# Substitutions in an antibody Fv against the Enterobacterales surface composition regulator

The target is the surface composition regulator from Enterobacterales, possibly one domain of it: MINFEKIILEYSEQYTDFAASTIAFMESQEKKIDADEISRRIPQEKRPFFNERLGHYRDIYRPQQ

The starting Fv, with heavy chain (HC) and light chain (LC) each numbered sequentially: VH: QVQLVQSGAEVKKPGSSVKVSCKASGGNSHGLLISWVRQAPGQGLEWMGWIIRFFLLANYAQKFQGRVIITADESSNTAYMELNSLKSEDTAVYYCAKPKLISTDPYYPPPSFYFEIWGQGTMVTVSS VL: DIVLTQTPLSLPVSLGDQASISCRSSQSGLPIGGKNHIHWYLQKPGQSPKLLIYKNSERASGVPDRFSGSGSGTDFTLKISRVEAEDLGVYFCSQYTAVFDETFGAGTKLELK

Predicted starting complex, target first:
């Protein structure tokens, strides 16, 4: 039997980071995106990582002024 | 061994819509990220967009923004691409592909990807 | 927007020839800093594209060592040391763009003289 939960956990940091970067970029383009809804789909133990990465990419993509 | 199996060929009239499916099967496939690429006859490859199935987060190429909708079925390993307001120039083979993310530094910059596995393609013909 | 320019668009060869295909990126790196990663695909007639080289120089599983990729910055090259009949088809380079898009070169058709 394939353990889908283990497979998701093995890839979750890469995809969580990719999701965080995408959200921050979409926000910088003023596209409508619900970052909180996406965060709720992330496993609870990975949410601190997601929030840290989201903050990182928001700082990178946020325009001055 | 992961395989991507797409729905069959379609003939459509201008102004209509098409919805192509892509099911990941075999091995440890979870199809978390699925991308869509098309190829008009005798032409090159055009990226259309992707979806992260687990997060239901989709992104679209600027050319297709507003006409393409990429979705996924959470209960199956299936992604869908719907292209609306079809024109004759939308005649093409539509591929789904499974990207593999690349990062050597998870804190800098966003991961890139390459298309590790491709579906067999779905011919969509738009004619009056 | 990043543009990938492939040259030549058509490359006639004889079997056993060495072949060289160029891919030039309009941008030397990601806007926020980082390496350009160019990937190469081969599409044989009537088939889907298949991964050949990833991350500039890494061969995909099952790809013979007569294929090599090189380059950095904006200039990248795919070489085939000795062309075989199974190598004929269209070669595409691709790059992840700064706006989270993937872009492709126009393709290089490797065909018999």
């Amino acid at each position: 039997m394939i353990n889908f939960e283990k497979i998701i956990l093995e890839y979750s940091e890469q995809y969580t980071d990719f999701a965080a970067s995408t959200i921050a970029f979409m926000e910088s383009q003023e596209k409508k995106i619900d970052a909180d809804e996406i965060s709720r789909r992330i496993p609870q133990e990975k949410r601190p990582f997601f929030n840290e990465r989201l903050g990182h990419y928001r700082d990178i993509y946020r325009p001055q002024q | 061994q992961v395989q991507l199996v797409q729905s069959g060929a379609e003939v459509k009239k201008p102004g209509s819509s098409v919805k192509v499916s892509c099911k990941a099967s075999g091995g440890n496939s979870h199809g978390l990220l699925i991308s869509w690429v098309r190829q008009a006859p005798g032409q090159g490859l055009e990226w259309m967009g992707w979806i992260i199935r687990f997060f239901l987060l989709a992104n679209y190429a600027q050319k297709f923004q507003g006409r393409v909708i990429i979705t996924a079925d959470e209960s199956s390993n299936t992604a869908y691409m719907e292209l609306n307001s079809l024109k004759s120039e939308d005649t093409a083979v539509y591929y789904c592909a499974k990207p593999k993310l690349i990062s050597t530094d998870p804190y800098y910059p966003p991961p890139s990807f390459y298309f590790e596995i491709w579906g067999q393609g779905t011919m969509v013909t738009v004619s009056s | 927007d990043i543009v990938l320019t492939q040259t030549p668009l058509s490359l006639p060869v004889s079997l056993g020839d060495q072949a060289s295909i160029s891919c030039r990126s309009s941008q030397s790196g990601l806007p926020i800093g980082g390496k350009n990663h160019i990937h190469w695909y081969l599409q044989k007639p009537g088939q889907s594209p298949k991964l050949l080289i990833y991350k500039n120089s890494e061969r995909a599983s099952g790809v013979p060592d007569r294929f090599s990729g090189s380059g950095s910055g904006t200039d990248f090259t795919l070489k085939i040391s000795r062309v075989e009949a199974e190598d004929l088809g269209v070669y595409f380079c691709s790059q992840y763009t700064a706006v989270f898009d993937e872009t492709f070169g126009a393709g290089t058709k490797l065909e018999l003289k």

However plausible they look, all the structures and binding effects here are computed, not measured.

## Trial 1: HC L32->F

Taken alone, HC L32->F is predicted to bind about as tightly as the template, which is currently the starting design. In CDR-H1, HC L32 rests against target Y15. The larger phenylalanine keeps that contact and reaches target I7, but HC L33 loses target Y15 and HC L57 loses target A19. The gain and the losses may simply cancel.

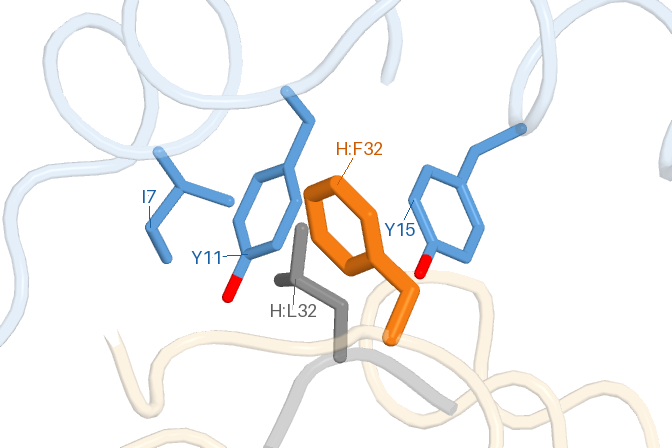
HC L32->F with target I7, Y11 and Y15, showing the old side chain in gray, the new one in orange and target residues in blue. Each close-up shows one of several predicted models, with close polar atoms joined by dashes; the description keeps to bonds found in a majority of the models.

## Trial 2: HC P110->G

Predicted binding by the HC P110->G variant resembles that of the template. This CDR-H3 proline only grazes target S21, Y57 and Y61, and glycine keeps just a faint touch on Y57. Neither the ring's contacts nor its backbone restraint seems to count for much here.

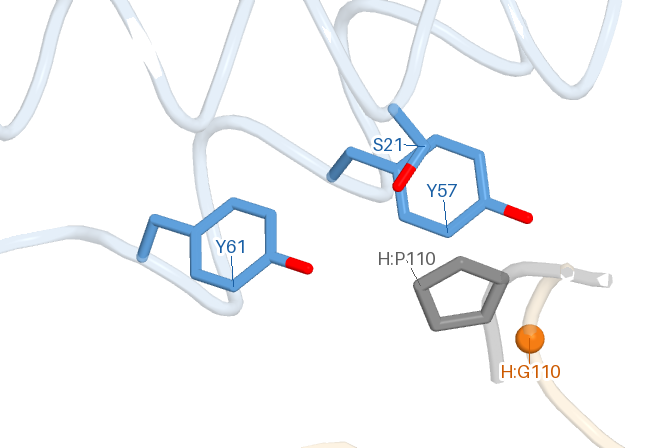
HC P110->G with target S21, Y57 and Y61.

## Trial 3: HC Y107->E/P110->D/P111->S and LC F100->T

This set, applied to the template, yields an equivalent binder in the prediction. In CDR-H3, HC E107 loses the tyrosine's backbone hydrogen bond to target H56 and only brushes target I60, while HC D110 stays as marginal as the proline. HC S111 gives up packing on target D17 and F18. In CDR-L3, LC T100 lets go of target S21, F25 and Y61.

HC L32 does pick up target Y11, but the contacts don't really explain why so much lost packing costs so little.

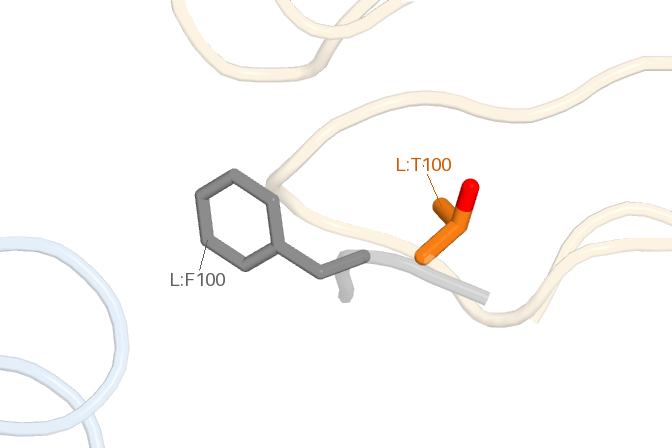
LC F100->T, with the old binder laid onto the new pose and no target residue close enough to draw.

## Trial 4: LC F100->V

On its own, LC F100->V is expected to bind as tightly as the template. Valine has no lasting contact where phenylalanine lay against target S21, F25 and Y61, although neighboring LC V99 now reaches target Y61. Together with the threonine result, this suggests that the ring is dispensable in this template.

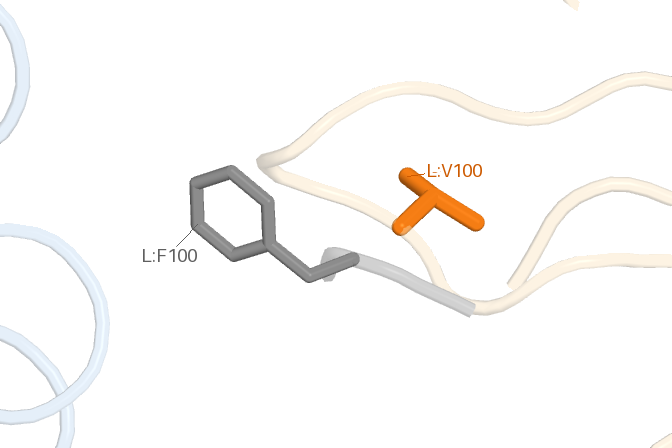
LC F100->V, with the old binder laid onto the new pose and no target residue near enough to show.

## Trial 5: HC G27->E/L33->V/F55->Y and LC F100->W

Modelled binding by this variant is much like the template's. In CDR-H1, HC position 27 makes no stable contact either way, and HC V33 keeps the leucine's packing on target Y15 and F18. In CDR-H2, HC F55 lies against target T16, A19 and I42. Tyrosine keeps A19 and I42, adds R41 and, with its extra hydroxyl available, hydrogen-bonds to T16.

LC W100 keeps target S21 and F25 and exchanges Y61 for F18 and T22. Elsewhere, HC P106 gains a backbone hydrogen bond to target H56, and LC V99 loses target F25. The new hydrogen bonds bring no net predicted benefit, perhaps because polar groups must shed water to form them.

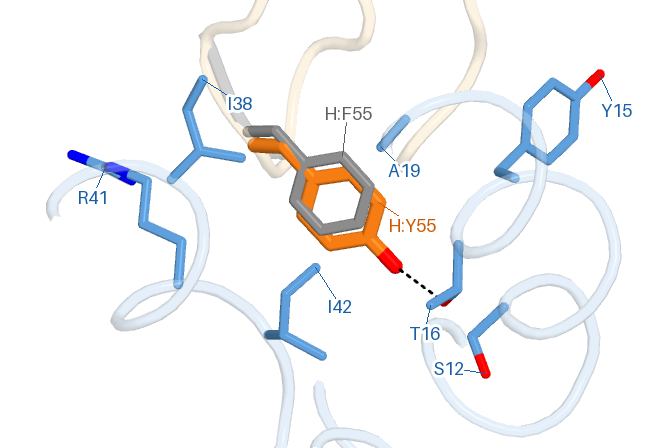
HC F55->Y with target residues including T16, A19, R41 and I42.

## Trial 6: HC W50->Y

HC W50->Y gives a binder predicted to be equivalent to the template. Both aromatics pack against target F18 and T22 from CDR-H2. Tyrosine adds a hydrogen bond to T22, and another appears between HC Q65 and target K31. The smaller ring seems adequate for this helical surface, with no evident reward for the added polar contacts.

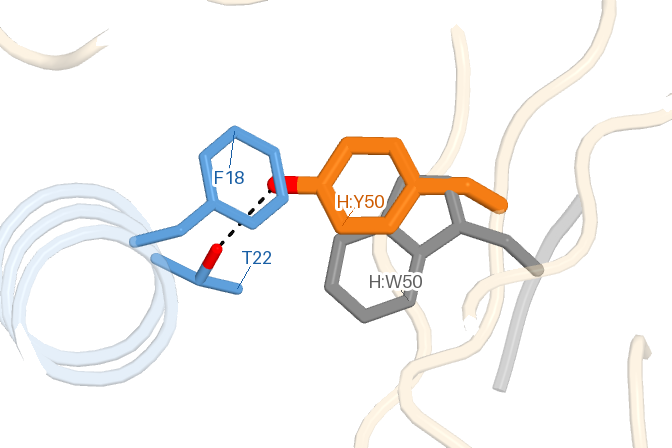
HC W50->Y with target F18 and T22.

## Trial 7: HC L56->G/P106->R/Y107->K and LC I32->Y

Taken together, these substitutions are predicted to leave binding about level with the template. HC G56 all but abandons the leucine's packing on target R41. HC R106 keeps the backbone hydrogen bond to target R53, and adds a salt bridge to target E13 and packing on target F49. HC K107 retains the backbone bond to target H56, and in CDR-L1, LC Y32 covers target I60 and Y61 as isoleucine did.

Backbone bonds can survive very different side chains. The arginine's gains may offset the missing leucine, but this trial can't separate them.

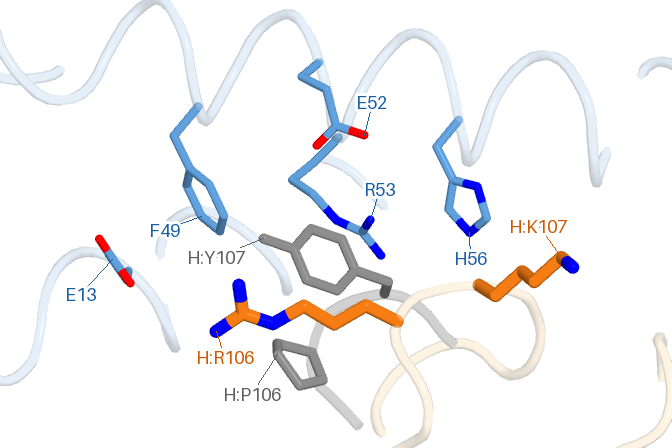
HC P106->R/Y107->K with target E13, F49, E52, R53 and H56.

## Trial 8: HC L33->Y

Predicted binding by the HC L33->Y variant trails that of the template. Leucine sits against target Y15 and F18, whereas the tyrosine variant has no reliable pose from which to read contacts. Since valine was accommodated in trial 5, a reasonable inference is that the space beside these target rings suits a compact aliphatic group and is too tight for tyrosine.

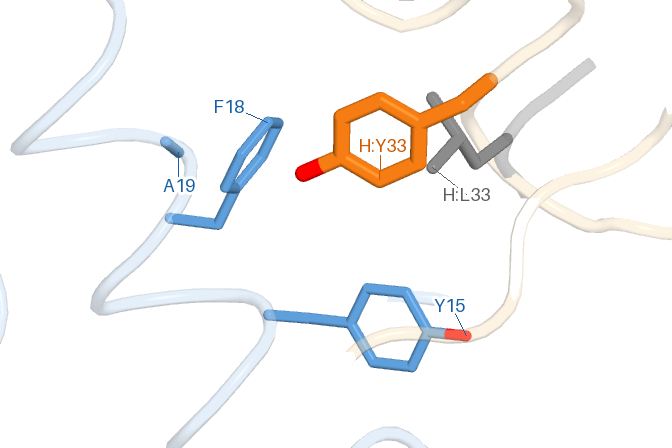
HC L33->Y with target Y15, F18 and A19.

## Trial 9: HC N28->F

HC N28->F, applied to the template, yields a binder of similar computed affinity. The CDR-H1 asparagine has no persistent contact, and phenylalanine only skims target I8. Meanwhile HC H30 loses target I7, HC F54 loses target I8 and HC L57 loses target M26. Those contacts apparently carry little weight.

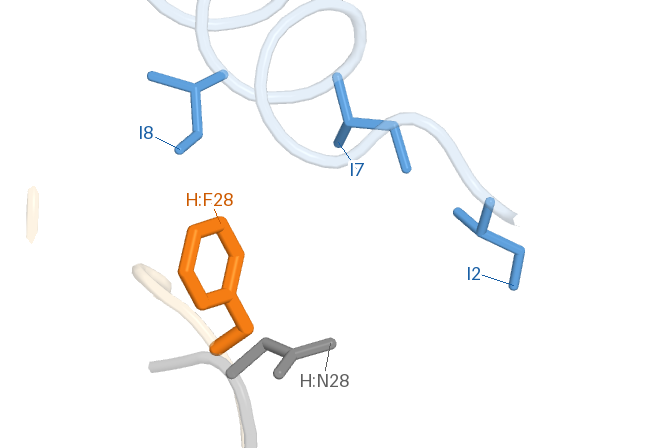
HC N28->F with target I2, I7 and I8.

## Trial 10: HC Y107->H

By itself, HC Y107->H is expected to bind about as well as the template. The backbone hydrogen bond to target H56 disappears and histidine finds no regular partner, while LC F100 gains target F18. As with glutamate and lysine, this CDR-H3 position looks permissive.

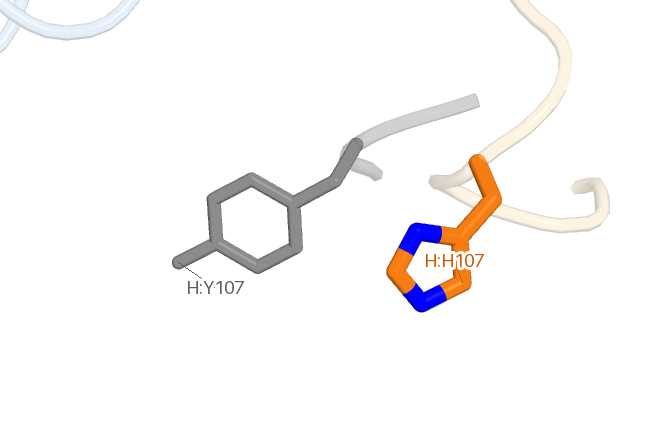
HC Y107->H, with the old binder laid onto the new pose and no target residue within drawing range.

## Trial 11: HC L33->I/F54->L/Y107->A/F113->Y

Binding by this variant is predicted to resemble the template's. HC I33 keeps target F18 but loses Y15. In CDR-H2, HC L54 trades the phenylalanine's contact with target I8 for target F4 and a backbone hydrogen bond to target R41. HC A107 loses its backbone bond and merely grazes target H56, while HC Y113 preserves CDR-H3 packing on target F18.

HC S103 also gains a hydrogen bond to target Q14, and LC F100 reaches target F18. The conservative replacements all keep F18 covered, which may be why little changes.

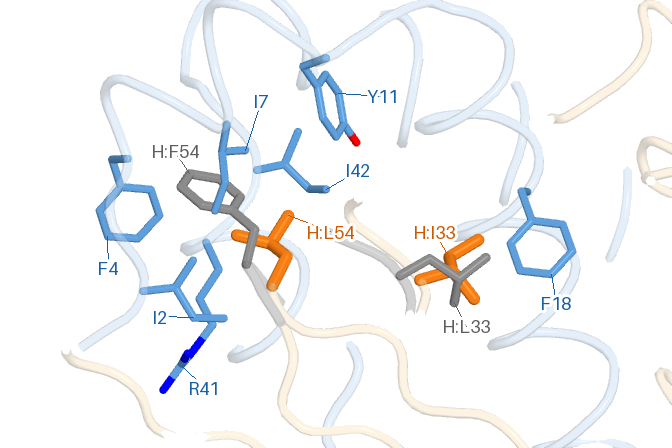
HC F54->L/L33->I with target residues including F4, F18 and R41.

## Trial 12: HC F55->D/Y107->T/P110->H/F113->V

These substitutions yield a looser predicted binder than the template. No dependable pose emerges, so only the old contacts can guide us. HC positions 107 and 110, near target H56 and Y57 respectively, have tolerated other changes. Suspicion therefore falls on HC D55, which puts a charge where a ring packed on target T16, A19 and I42, and on HC V113, which removes a ring from target F18. Neither is tested alone.

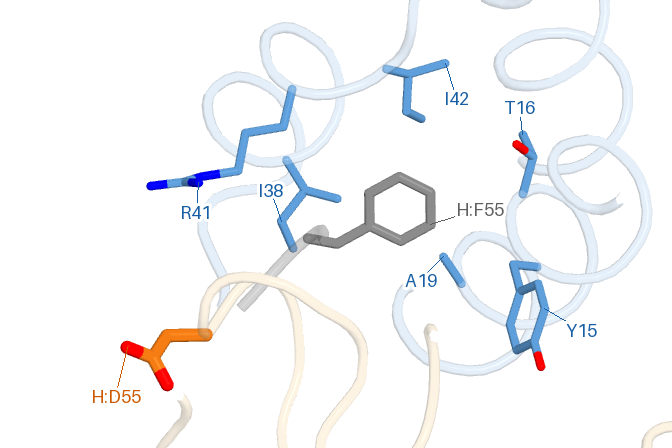
HC F55->D, with the variant laid onto the earlier design's pose, among target Y15, T16, A19, I38, R41 and I42.

## Trial 13: HC L32->P/F54->P and LC A98->N/V99->P

As a group, these substitutions are predicted to bind the target more tightly than the template. HC P32 keeps the leucine's contact with target Y15. HC P54 leaves target I8, packs on target E10 and Y11, and makes a backbone hydrogen bond to target R41. In CDR-L3, LC N98 hydrogen-bonds to target Y61 where alanine only brushed target F25, and LC P99 keeps the valine's packing on F25.

Elsewhere, HC R53 forms a salt bridge with target E10, LC F100 gains target F18, and HC H30 loses target I7. Prolines restrict the backbone and may hold these loops in shapes that fit, though no single substitution can take the credit. The R41 bond also appeared in trial 11 without a net gain. All four substitutions go into the new template.

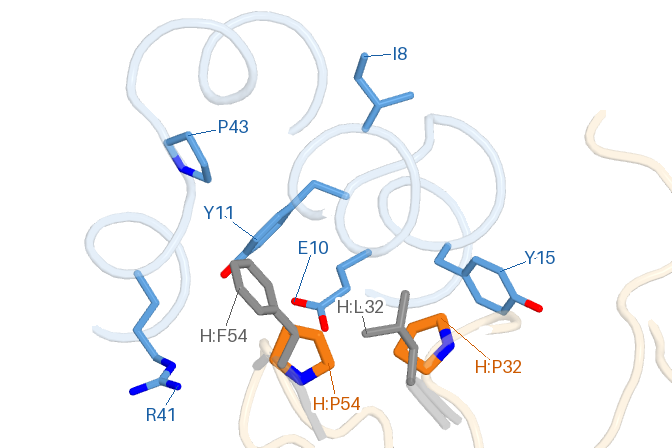
HC F54->P/L32->P with target residues including E10, Y11, Y15 and R41.

## Trial 14: HC I52->L

Predicted binding by the HC I52->L variant surpasses that of the template. Both isomers pack on target F18 and A19, so the visible differences lie with their CDR-H2 neighbors: HC F55 gains target Y15, and HC L56 gains target E37. Moving the side-chain branch away from the backbone may let the loop settle more closely.

The improvement comes even though HC R53 loses its salt bridge to target E10 and ends up near the like-charged target R41. Here, fit appears to outweigh charge pairing. HC L52 is carried into the template.

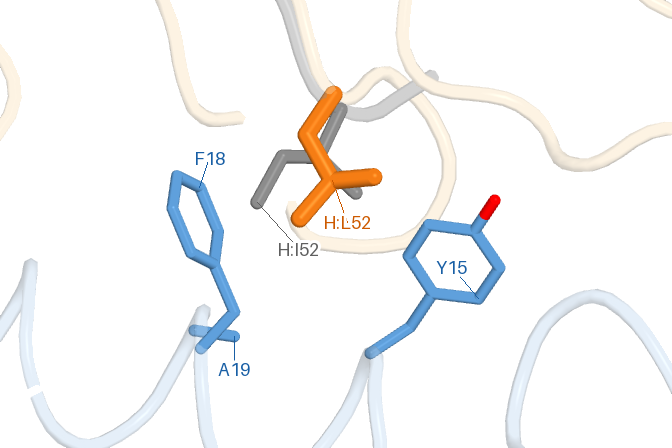
HC I52->L with target Y15, F18 and A19.

## Trial 15: HC R53->V/S103->T/T104->N/P109->I

This combination yields a looser binder than the template in the prediction. HC V53 removes the charge beside target R41 and hardly contacts it. In CDR-H3, HC T103 packs on target Q14 where serine made a hydrogen bond, and HC N104 loses the threonine's slight touch on target D17. HC I109 skims target Y57, I60 and Y61, where proline skimmed only Y57.

HC L57 gains target M26, but HC L52 loses target F18 and HC L56 loses target E37 and I38. Weaker CDR-H2 packing and the missing hydrogen bond could outweigh any electrostatic relief, though the responsible substitution can't be identified.

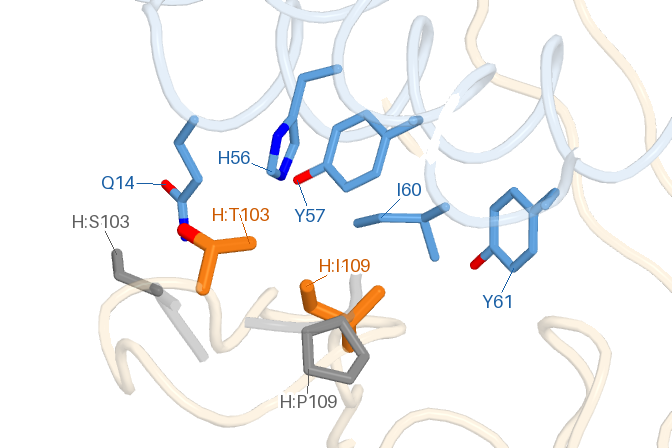
HC P109->I/S103->T with target Q14, H56, Y57, I60 and Y61.

## Trial 16: LC K35->N

Taken alone, LC K35->N is expected to bind as tightly as the template. Neither residue at this CDR-L1 position engages the target consistently. The HC P106 backbone bond to target R53 drops out with no evident cost, so that contact seems optional.

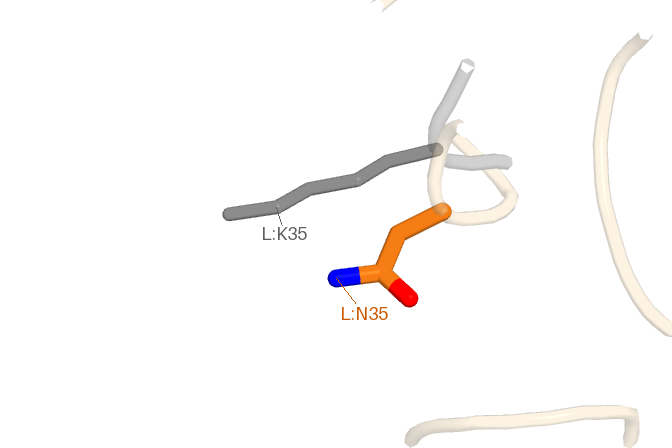
LC K35->N, with no target residue close enough to draw.

## Trial 17: HC P32->D/F55->W/A58->G/L101->N

Predicted binding by this variant falls far behind the template's. With no trustworthy pose, any explanation is an inference from the old contacts. HC D32 brings a negative charge where proline packed on target E10 and Y15. HC W55 may overfill the site that phenylalanine occupies among target Y11, Y15, T16, A19, I38 and I42.

HC N101 replaces a CDR-H3 leucine that packed on target Q14, Y15 and F18 and made a backbone hydrogen bond to Q14, so a polar amide now faces aromatic rings. HC G58 removes only a light touch on target M26 but could loosen CDR-H2. Any or all of these may contribute.

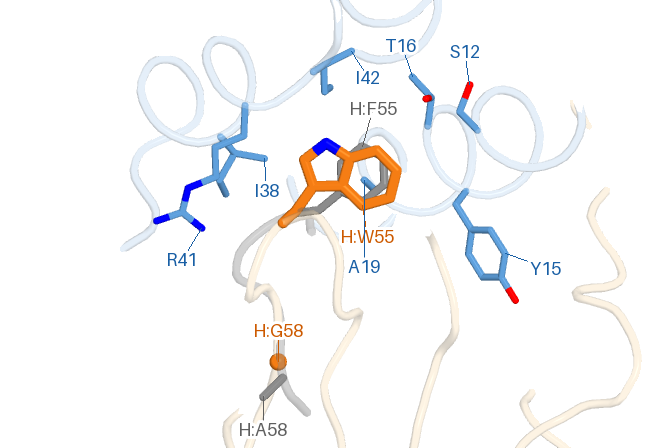
HC F55->W/A58->G with target residues including Y15, T16, A19, I38 and I42.

## What this target wants from a binder

The best design comes from trial 14 and carries HC L32->P/I52->L/F54->P and LC A98->N/V99->P. It is predicted to bind far better than the starting Fv, and its modelled interface is moderately confident.

Final sequence: VH: QVQLVQSGAEVKKPGSSVKVSCKASGGNSHGPLISWVRQAPGQGLEWMGWILRPFLLANYAQKFQGRVIITADESSNTAYMELNSLKSEDTAVYYCAKPKLISTDPYYPPPSFYFEIWGQGTMVTVSS VL: DIVLTQTPLSLPVSLGDQASISCRSSQSGLPIGGKNHIHWYLQKPGQSPKLLIYKNSERASGVPDRFSGSGSGTDFTLKISRVEAEDLGVYFCSQYTNPFDETFGAGTKLELK

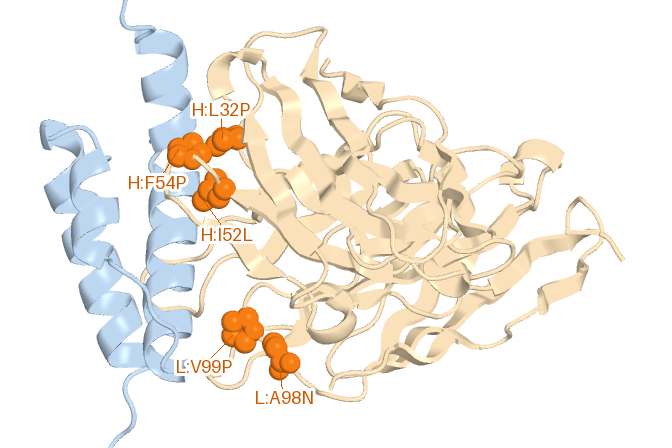
The whole final complex, with the target in pale blue, the binder in pale orange and the side chains that differ from the start as orange spheres.

The predictions favor close hydrophobic packing around target Y15, F18, A19 and T22, extending to target Y11, I38 and I42. Around target F18, that means a compact aliphatic residue at HC 33, leucine over isoleucine at HC 52, and probably leucine at HC 101 and aromatics at HC 50 and 113. HC 55 appears to want a ring the size of phenylalanine or tyrosine, with HC L56 beside it covering target E37, I38 and R41.

Prolines at HC 32, HC 54 and LC 99 are favored as a set with LC N98, although the asparagine's hydrogen bond to target Y61 is not a steady feature of the final model. The contacts of HC L101 and S103 with target Q14 also look worth keeping. HC 107, HC 110 and LC 100 are much more forgiving, at least in the starting background.

The predictions argue against tyrosine at HC 33. More tentatively, because these were only tried in combinations, they disfavor aspartate at HC 32, aspartate or tryptophan at HC 55, asparagine at HC 101 and valine at HC 113. An extra hydrogen bond or salt bridge is no assurance of tighter predicted binding, and the fit of CDR-H2 against the target seems to matter more.